A lone tyrosine, the only one in the target sequence, marks a mostly helical site where hydrophobic side chains mingle with charged ones. The target is the periplasmic heavy metal sensor of Piscinibacter gummiphilus, possibly just one domain of it, and the binder is a 73-residue minibinder. All structures and effects here are computed rather than measured, and real binding may differ.

Target sequence: MALAVGLATGCSAWRHTPEQKMAHELQALQQAVPQHVTDPARAARLSEAIRGLDTDLTEFRREFTTMREDLRAANARPDVTRPELEQLIDGYDTRRKALRTRVLARHAEMIAATTADEWAALAKHERKALSAAME

Starting binder: MSENLFFLIKLLKKILKANILLISEYNNYGPTFTEDDKKKIKRLFNQLFPDADDDAEDLFSEVLAEIEEEVDD

Folding the sequences together gives this model.
Amino acid sequence: MALAVGLATGCSAWRHTPEQKMAHELQALQQAVPQHVTDPARAARLSEAIRGLDTDLTEFRREFTTMREDLRAANARPDVTRPELEQLIDGYDTRRKALRTRVLARHAEMIAATTADEWAALAKHERKALSAAME
Amino acid sequence: MSENLFFLIKLLKKILKANILLISEYNNYGPTFTEDDKKKIKRLFNQLFPDADDDAEDLFSEVLAEIEEEVDD
């Protein structure tokens, strides 16, 4: 039952949570698939790739948030050392590179499932989701 | 402590540049590093280092400009 849900307060949530912005754009991307991609097999492949991207960007966001929290905590310590800061950044960078590879594979799957015109109609949602994952 | 912040800002350059380049690999046709990207990265800096002094902010601005030059080749 979706009665009267989005009347007063739904729009204000978009301004403050990168997670909600990311989820919104990925949902919009999924909803746009049947509007632009007519071949059922390609639409199914695209929707599956978008689900994988959702999972991967959620993990990317979690890793980024954890790194930010760890950096803030380390920077607040008067005894923190430069090697400690390096290890923290390098550890995150290693995990980020693995996630980058997965995210790019999902992008390639989405490109392969669409024509250029179809992708042009969808690409803004992907870029906005990716940008929100990095906020 | 101020020296560690400068060191940390320079370390962050690697991560920020890598994230911008990821967006670029997604966008085969458009600009790599937009004004909106810069605003979002500035907000991140303010969240991480709310007590940054003017020297730290100047260093961050230089790092941001360096990233822009390096990704626009």

The binder's first helix runs along the site, with its Ile15 against that tyrosine, the target's Tyr92. Its second helix meets the target's Phe64 and Arg68. Every swap is made in the binder, and each mutant is compared with the working design, meaning the best one so far.

Is the mutant with Ile23Glu and Ser24Asn expected to keep, gain or lose binding?

Result: It is likely to lose binding, and both swaps are dropped. In the first helix, Ile23 rests on the target's Leu130 and Met134, while Ser24 has no lasting partner. The mutant cannot be placed reliably on the target. Trading a hydrophobic contact for a charge may be the cost, but the swaps are not separated.

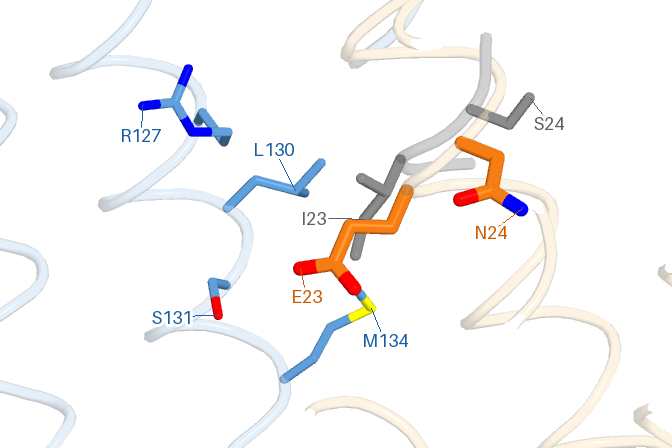
Ile23Glu and Ser24Asn near the target's Leu130 and Met134, with old side chains gray, new ones orange and target residues blue. These views use one predicted model apiece and draw its polar contacts as dashes; some don't hold up in repeat predictions, and the text doesn't count them.

Should Asn19Leu be avoided?

Result: No, it boosts predicted binding and enters the working design. Asn19, in the first helix, holds a polar amide against the target's Phe60 and Met134. Leucine keeps both contacts and adds Phe64, probably suiting this oily patch because it has no hydrogen-bonding groups to satisfy. The gain comes even though the binder's Lys40 stops resting on the target's Glu135.

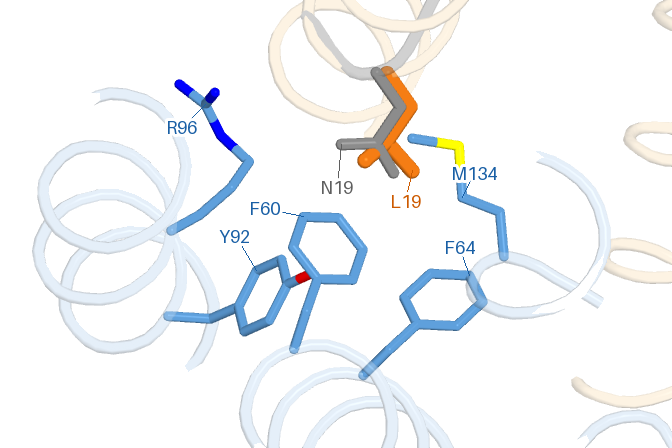
Asn19Leu with the target's Phe60, Phe64 and Met134.

Does the Phe7Glu mutant lose or gain affinity relative to the working design?

Result: It loses a great deal of predicted affinity and is set aside. Phe7, early in the first helix, lies against the target's Arg82 and Glu86. With glutamate there, no dependable bound structure emerges. Although an acid might pair with the arginine, it gives up the ring's broad surface and may repel Glu86.

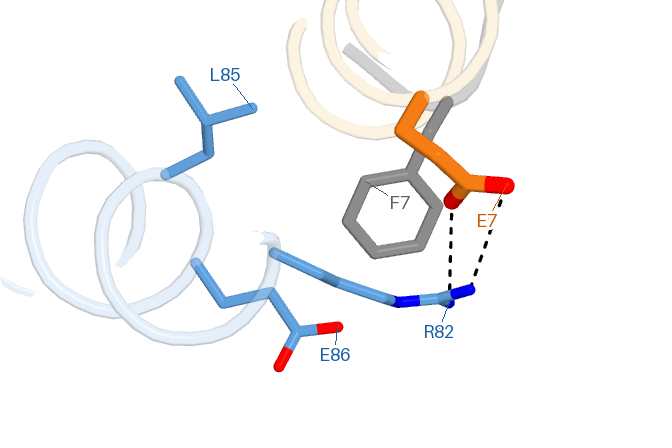
Phe7Glu with the target's Arg82, Leu85 and Glu86.

Is Leu11Arg tolerated without loss of affinity?

Result: No, predicted affinity falls sharply, so leucine stays. One helical turn beyond Phe7, Leu11 nestles against the target's Leu85, Glu86 and Ile89. The arginine mutant's placement is uncertain. A long, charged side chain is presumably a poor cover for the target's leucine and isoleucine, even with acids nearby.

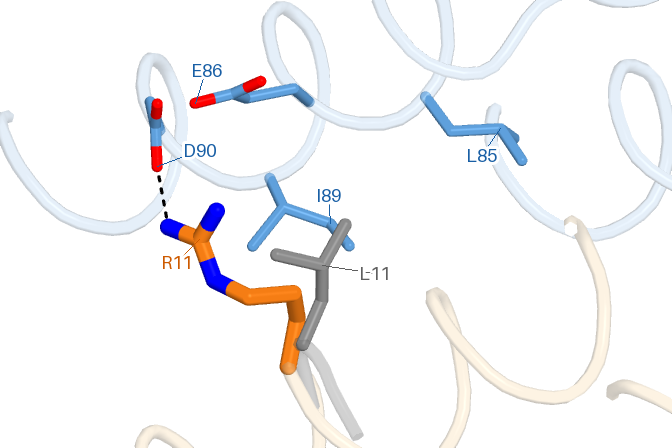
Leu11Arg with the target's Leu85, Glu86, Ile89 and Asp90.

What is expected of binding when Leu8Ile and Leu48Val are made together?

Result: It is likely to be much weaker, and the pair is dropped. Leu8, in the first helix, touches the target's Leu71, Leu85 and Ile89; Leu48, in the second, touches its Arg68. The mutant yields no trustworthy arrangement of the two chains. Both new side chains remain hydrophobic but branch closer to the backbone, so shape may matter, though neither swap can be singled out.

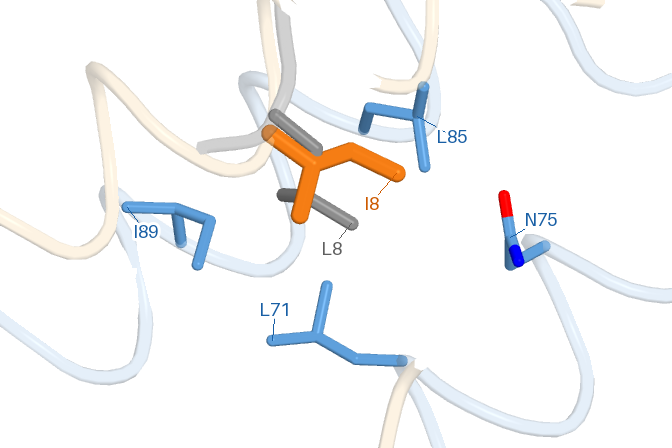
Leu8Ile with the target's Leu71, Leu85 and Ile89.

Should the combination of Leu22Phe and Tyr26Ile be avoided?

Result: No, it improves predicted binding, and both swaps are carried forward. They lie late in the first helix. Phe22 keeps leucine's contacts with the target's Phe60, Leu104, Leu130 and Met134 and extends to Arg100 and Val103. Ile26 gives up tyrosine's contact with the target's Val103, including a hydrogen bond to its backbone, but retains His107, Glu126 and Leu130 and adds Leu104.

The binder's Leu19 also reaches the target's Arg96. A larger residue at one position and a smaller one at the other may fill this hydrophobic stretch better, so the credit belongs to the pair.

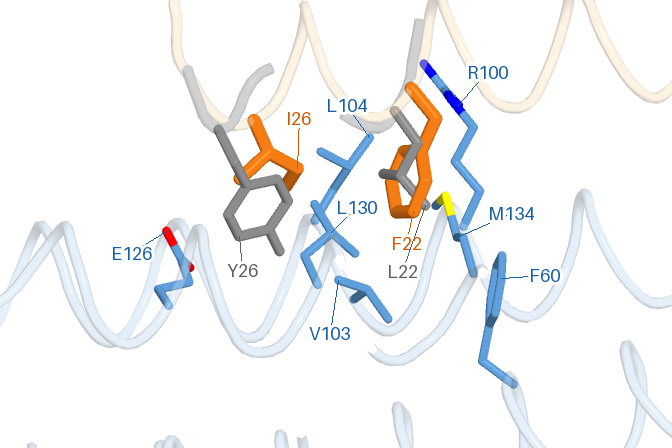
Leu22Phe and Tyr26Ile with the target's Phe60, Val103, Leu104 and Leu130.

Does the mutant carrying Leu5Lys and Leu48Val lose or gain affinity?

Result: It gains a great deal of predicted affinity and becomes the working design. Near the start of the first helix, Leu5 only grazes the target's Asn75, whereas lysine hydrogen-bonds to it. Val48 keeps leucine's contacts with the target's Arg68 and Leu71, and its backbone also bonds to Asn75, as does the binder's Asp51. The binder's Lys40 and Gln47 settle against the target's Ser131 and Arg68, respectively.

An asparagine amide can both donate and accept hydrogen bonds, and satisfying it plausibly explains the gain. Leu48Val also appeared in a losing pair, so its partner swap or its background evidently matters.

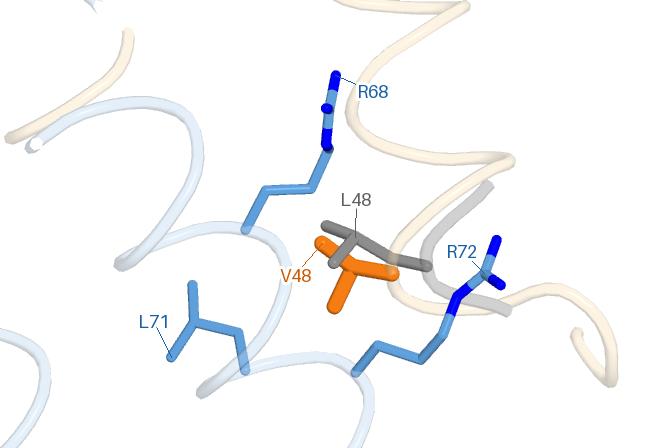
Leu48Val with the target's Arg68, Leu71 and Arg72.

Can Phe7Pro be made without loss of affinity?

Result: No, the predicted loss is large, and Phe7 stays. Its ring covers the target's Arg82, Leu85 and Glu86, while the proline mutant has no reliable binding position. Proline can disrupt a helix, but glutamate also fares badly here, so losing the ring may be the shared cause.

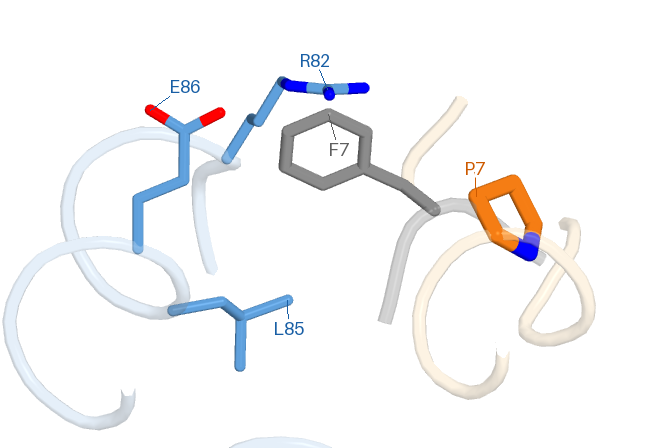
Phe7Pro with the target's Arg82, Leu85 and Glu86.

Is the Asp51Thr mutant expected to keep, gain or lose binding?

Result: It is likely to lose binding by a wide margin and is discarded. Asp51, in the loop after the second helix, hydrogen-bonds to the target's Asn75; threonine finds no stable partner. The binder's Lys5 loses its own bond to Asn75, and its Val48 leaves the target's Arg68. A new contact from the binder's Leu8 to Asn75 does not compensate. The carboxylate appears to help organize this whole corner.

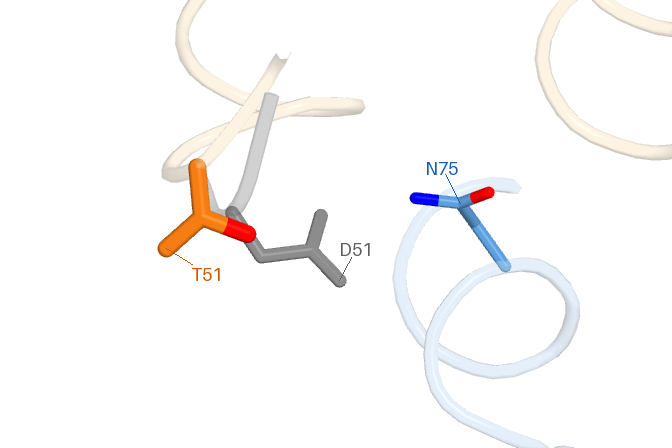
Asp51Thr with the target's Asn75.

Should Arg43Ser together with Leu44Phe be avoided?

Result: Not necessarily; the pair is predicted to be neutral, and the working design stands. In the second helix, Arg43 only brushes the target's Glu135, so little seems lost when serine makes no contact. Phe44 retains leucine's hold on the target's Phe64 and Arg68 and adds Met67. Elsewhere, the binder's Leu8 gains the target's Leu71, while its Gln47 loses a backbone hydrogen bond to Arg72. These changes may offset one another.

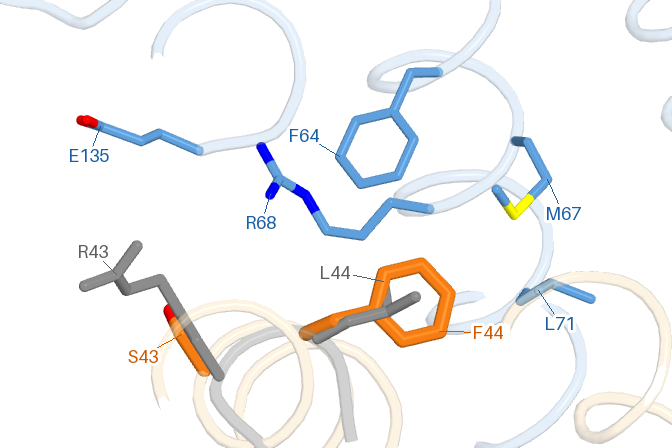
Leu44Phe and Arg43Ser with the target's Phe64, Met67, Arg68 and Glu135.

Does affinity rise or fall with Leu11Lys and Ile23Glu?

Result: Predicted affinity falls, and neither swap is kept. Lys11 forms salt bridges with the target's Glu86 and Asp90 and still touches Ile89, but loses leucine's contact with Leu85. Meanwhile the binder's Lys14 loses its bridge to Asp90, and its Ala18 leaves the target's Arg96. Glu23 lies against the target's Leu130 and Met134, where isoleucine touches only Met134. Given the arginine result, position 11 is the likelier source of the loss: new salt bridges need not repay lost packing.

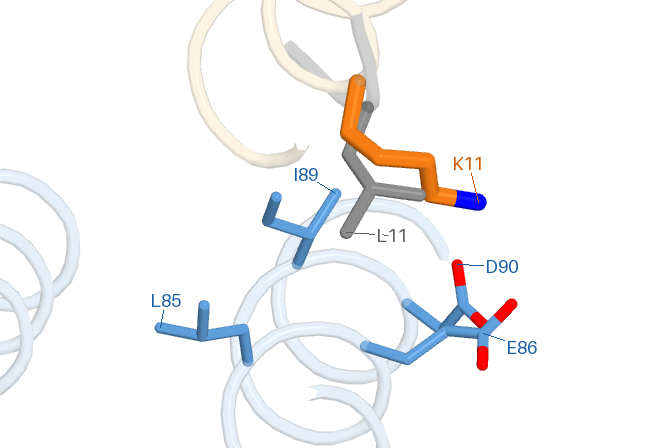
Leu11Lys with the target's Leu85, Glu86, Ile89 and Asp90.

Is Asp36Glu tolerated without loss of affinity?

Result: Yes, predicted affinity is about unchanged, and aspartate stays. Asp36, in the second helix, scarcely reaches the target's Ser131, and the longer glutamate hydrogen-bonds to it. Such a peripheral bond probably competes with water and adds little.

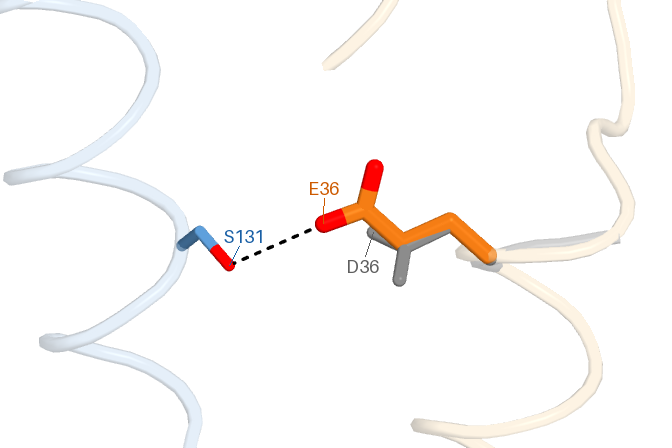
Asp36Glu with the target's Ser131.

Is Ile23Glu on its own expected to keep, gain or lose binding?

Result: It is likely to keep binding, without displacing the working design. Isoleucine's contact with the target's Met134 gives way to glancing touches on Leu130, Ser131 and Met134, and the binder's Lys40 no longer rests on Ser131. Position 23 seems to contribute little now, which points to Leu11Lys as the cause of the loss when the two are combined.

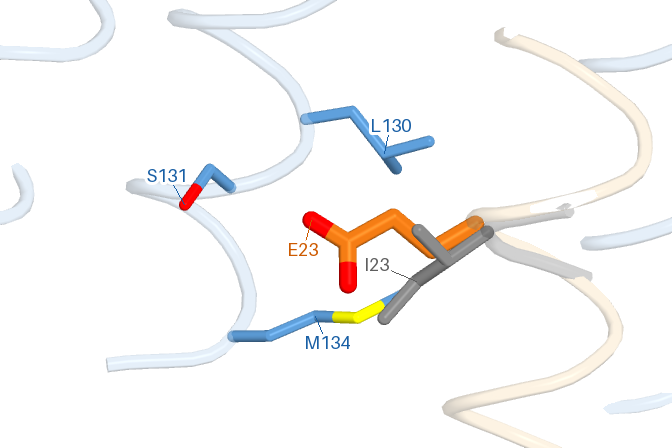
Ile23Glu with the target's Leu130, Ser131 and Met134.

Should Ile23Glu with Ser24Asn be avoided in the present working design?

Result: Not necessarily; the pair is now predicted to be neutral, though it is not adopted. Glu23 leaves the target's Met134 and just skims Leu130 and Ser131, while Asn24, like serine, has no lasting partner. The same swaps hurt the starting binder. Perhaps the improved contacts elsewhere now hold the helix in place without Ile23.

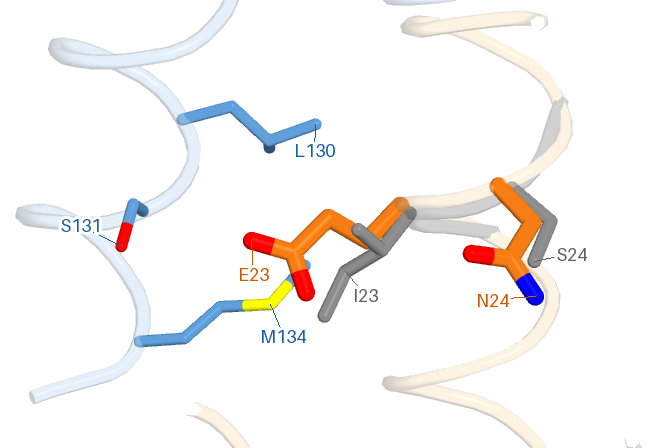
Ile23Glu and Ser24Asn with the target's Leu130, Ser131 and Met134.

Does the mutant with Leu11Phe and Phe22Tyr lose or gain affinity?

Result: It loses much of its predicted affinity and is rejected. Phe11 keeps the target's Ile89 but turns from Leu85 and Glu86 toward Met67 and Leu71. Tyr22 keeps the target's Arg100, Val103 and Leu104 but loses Phe60 and Leu130. The binder's Lys5 and Lys14 also lose their links to the target's Asn75 and Asp90, respectively. Extra bulk at one position, or a hydroxyl in hydrophobic surroundings at the other, may shift the helix; either could be responsible.

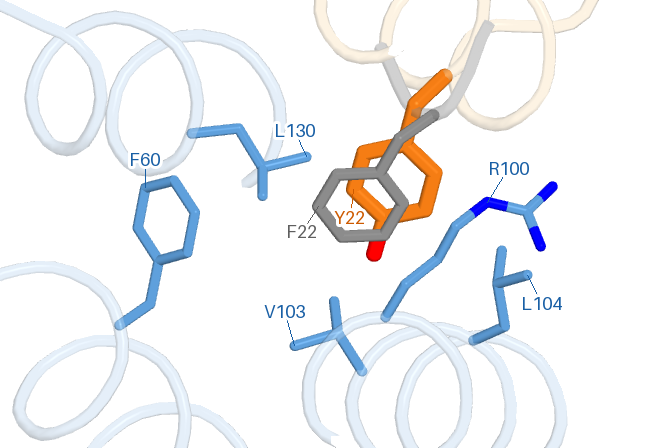
Phe22Tyr with the target's Phe60, Arg100, Val103, Leu104 and Leu130.

Are Ile23Glu and Glu25Lys tolerated together?

Result: Yes, predicted affinity hardly moves, and the working design remains. Glu23 touches the target's Leu130 as well as Met134. In the same helix, Glu25 forms a salt bridge with the target's Arg100; lysine puts a like charge there instead but keeps the contact with Leu104. The bridge therefore seems dispensable, perhaps because water screens these charges.

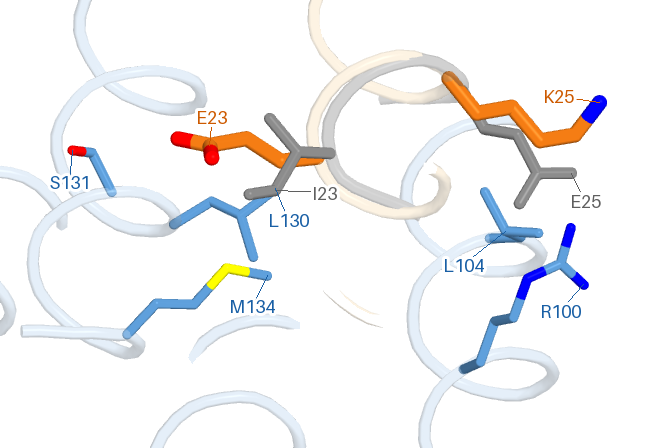
Glu25Lys and Ile23Glu with the target's Arg100, Leu104, Leu130 and Met134.

Is the mutant with Asp36Arg and Gln47Arg expected to keep, gain or lose binding?

Result: It is likely to keep binding at about the same level, so neither swap is adopted. Arg36, like aspartate, only grazes the target's Ser131. Further along the second helix, Arg47 loses glutamine's hydrogen bond to the target's Arg68 but keeps the backbone bond to Arg72. It lies against both arginines and gains a salt bridge with the target's Glu69, so attraction and repulsion may roughly cancel.

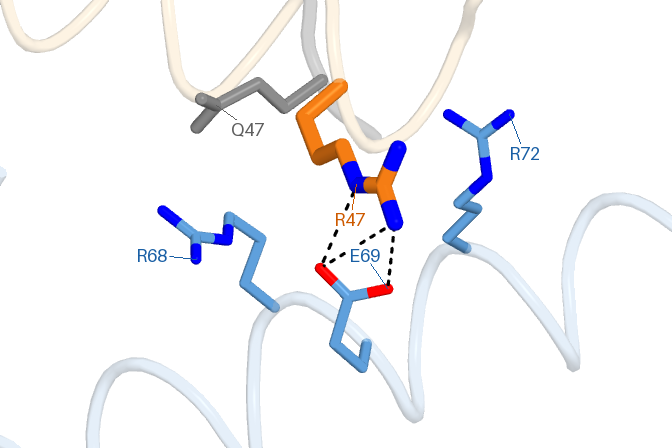
Gln47Arg with the target's Arg68, Glu69 and Arg72.

The best design overall carries Leu5Lys, Asn19Leu, Leu22Phe, Tyr26Ile and Leu48Val. It is predicted to bind far better than the starting binder, with a confidently modelled interface.

Final binder: MSENKFFLIKLLKKILKALILFISEINNYGPTFTEDDKKKIKRLFNQVFPDADDDAEDLFSEVLAEIEEEVDD

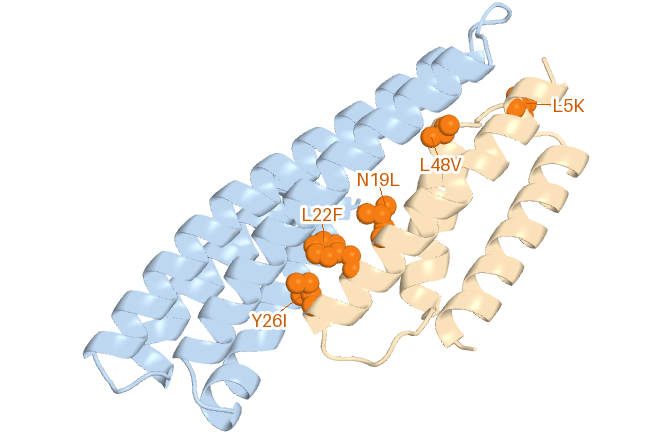
The whole final complex, with the target pale blue, the binder pale orange and the side chains that differ from the start as orange spheres.

For this target, the predictions favor a well-fitted hydrophobic face along the binder's first helix. They favor an aromatic ring at position 7, over the target's Arg82, Leu85 and Glu86, and leucines at 8 and 11, against its Leu85 and Ile89. Further along, they favor leucine at 19, against the target's Phe60, Phe64 and Met134, and phenylalanine at 22 paired with isoleucine at 26, around its Leu104 and Leu130. The target's Asn75 is best served by hydrogen bonds, supplied here by the binder's Lys5, Asp51 and the backbone of Val48.

The predictions argue against glutamate or proline at binder position 7, a positive charge at 11 and threonine at 51, and against pairing Leu8Ile with Leu48Val or Leu11Phe with Phe22Tyr. Once the main contacts are in place, positions 23, 24, 25, 36, 43, 44 and 47 accept the swaps tried with little change in predicted binding.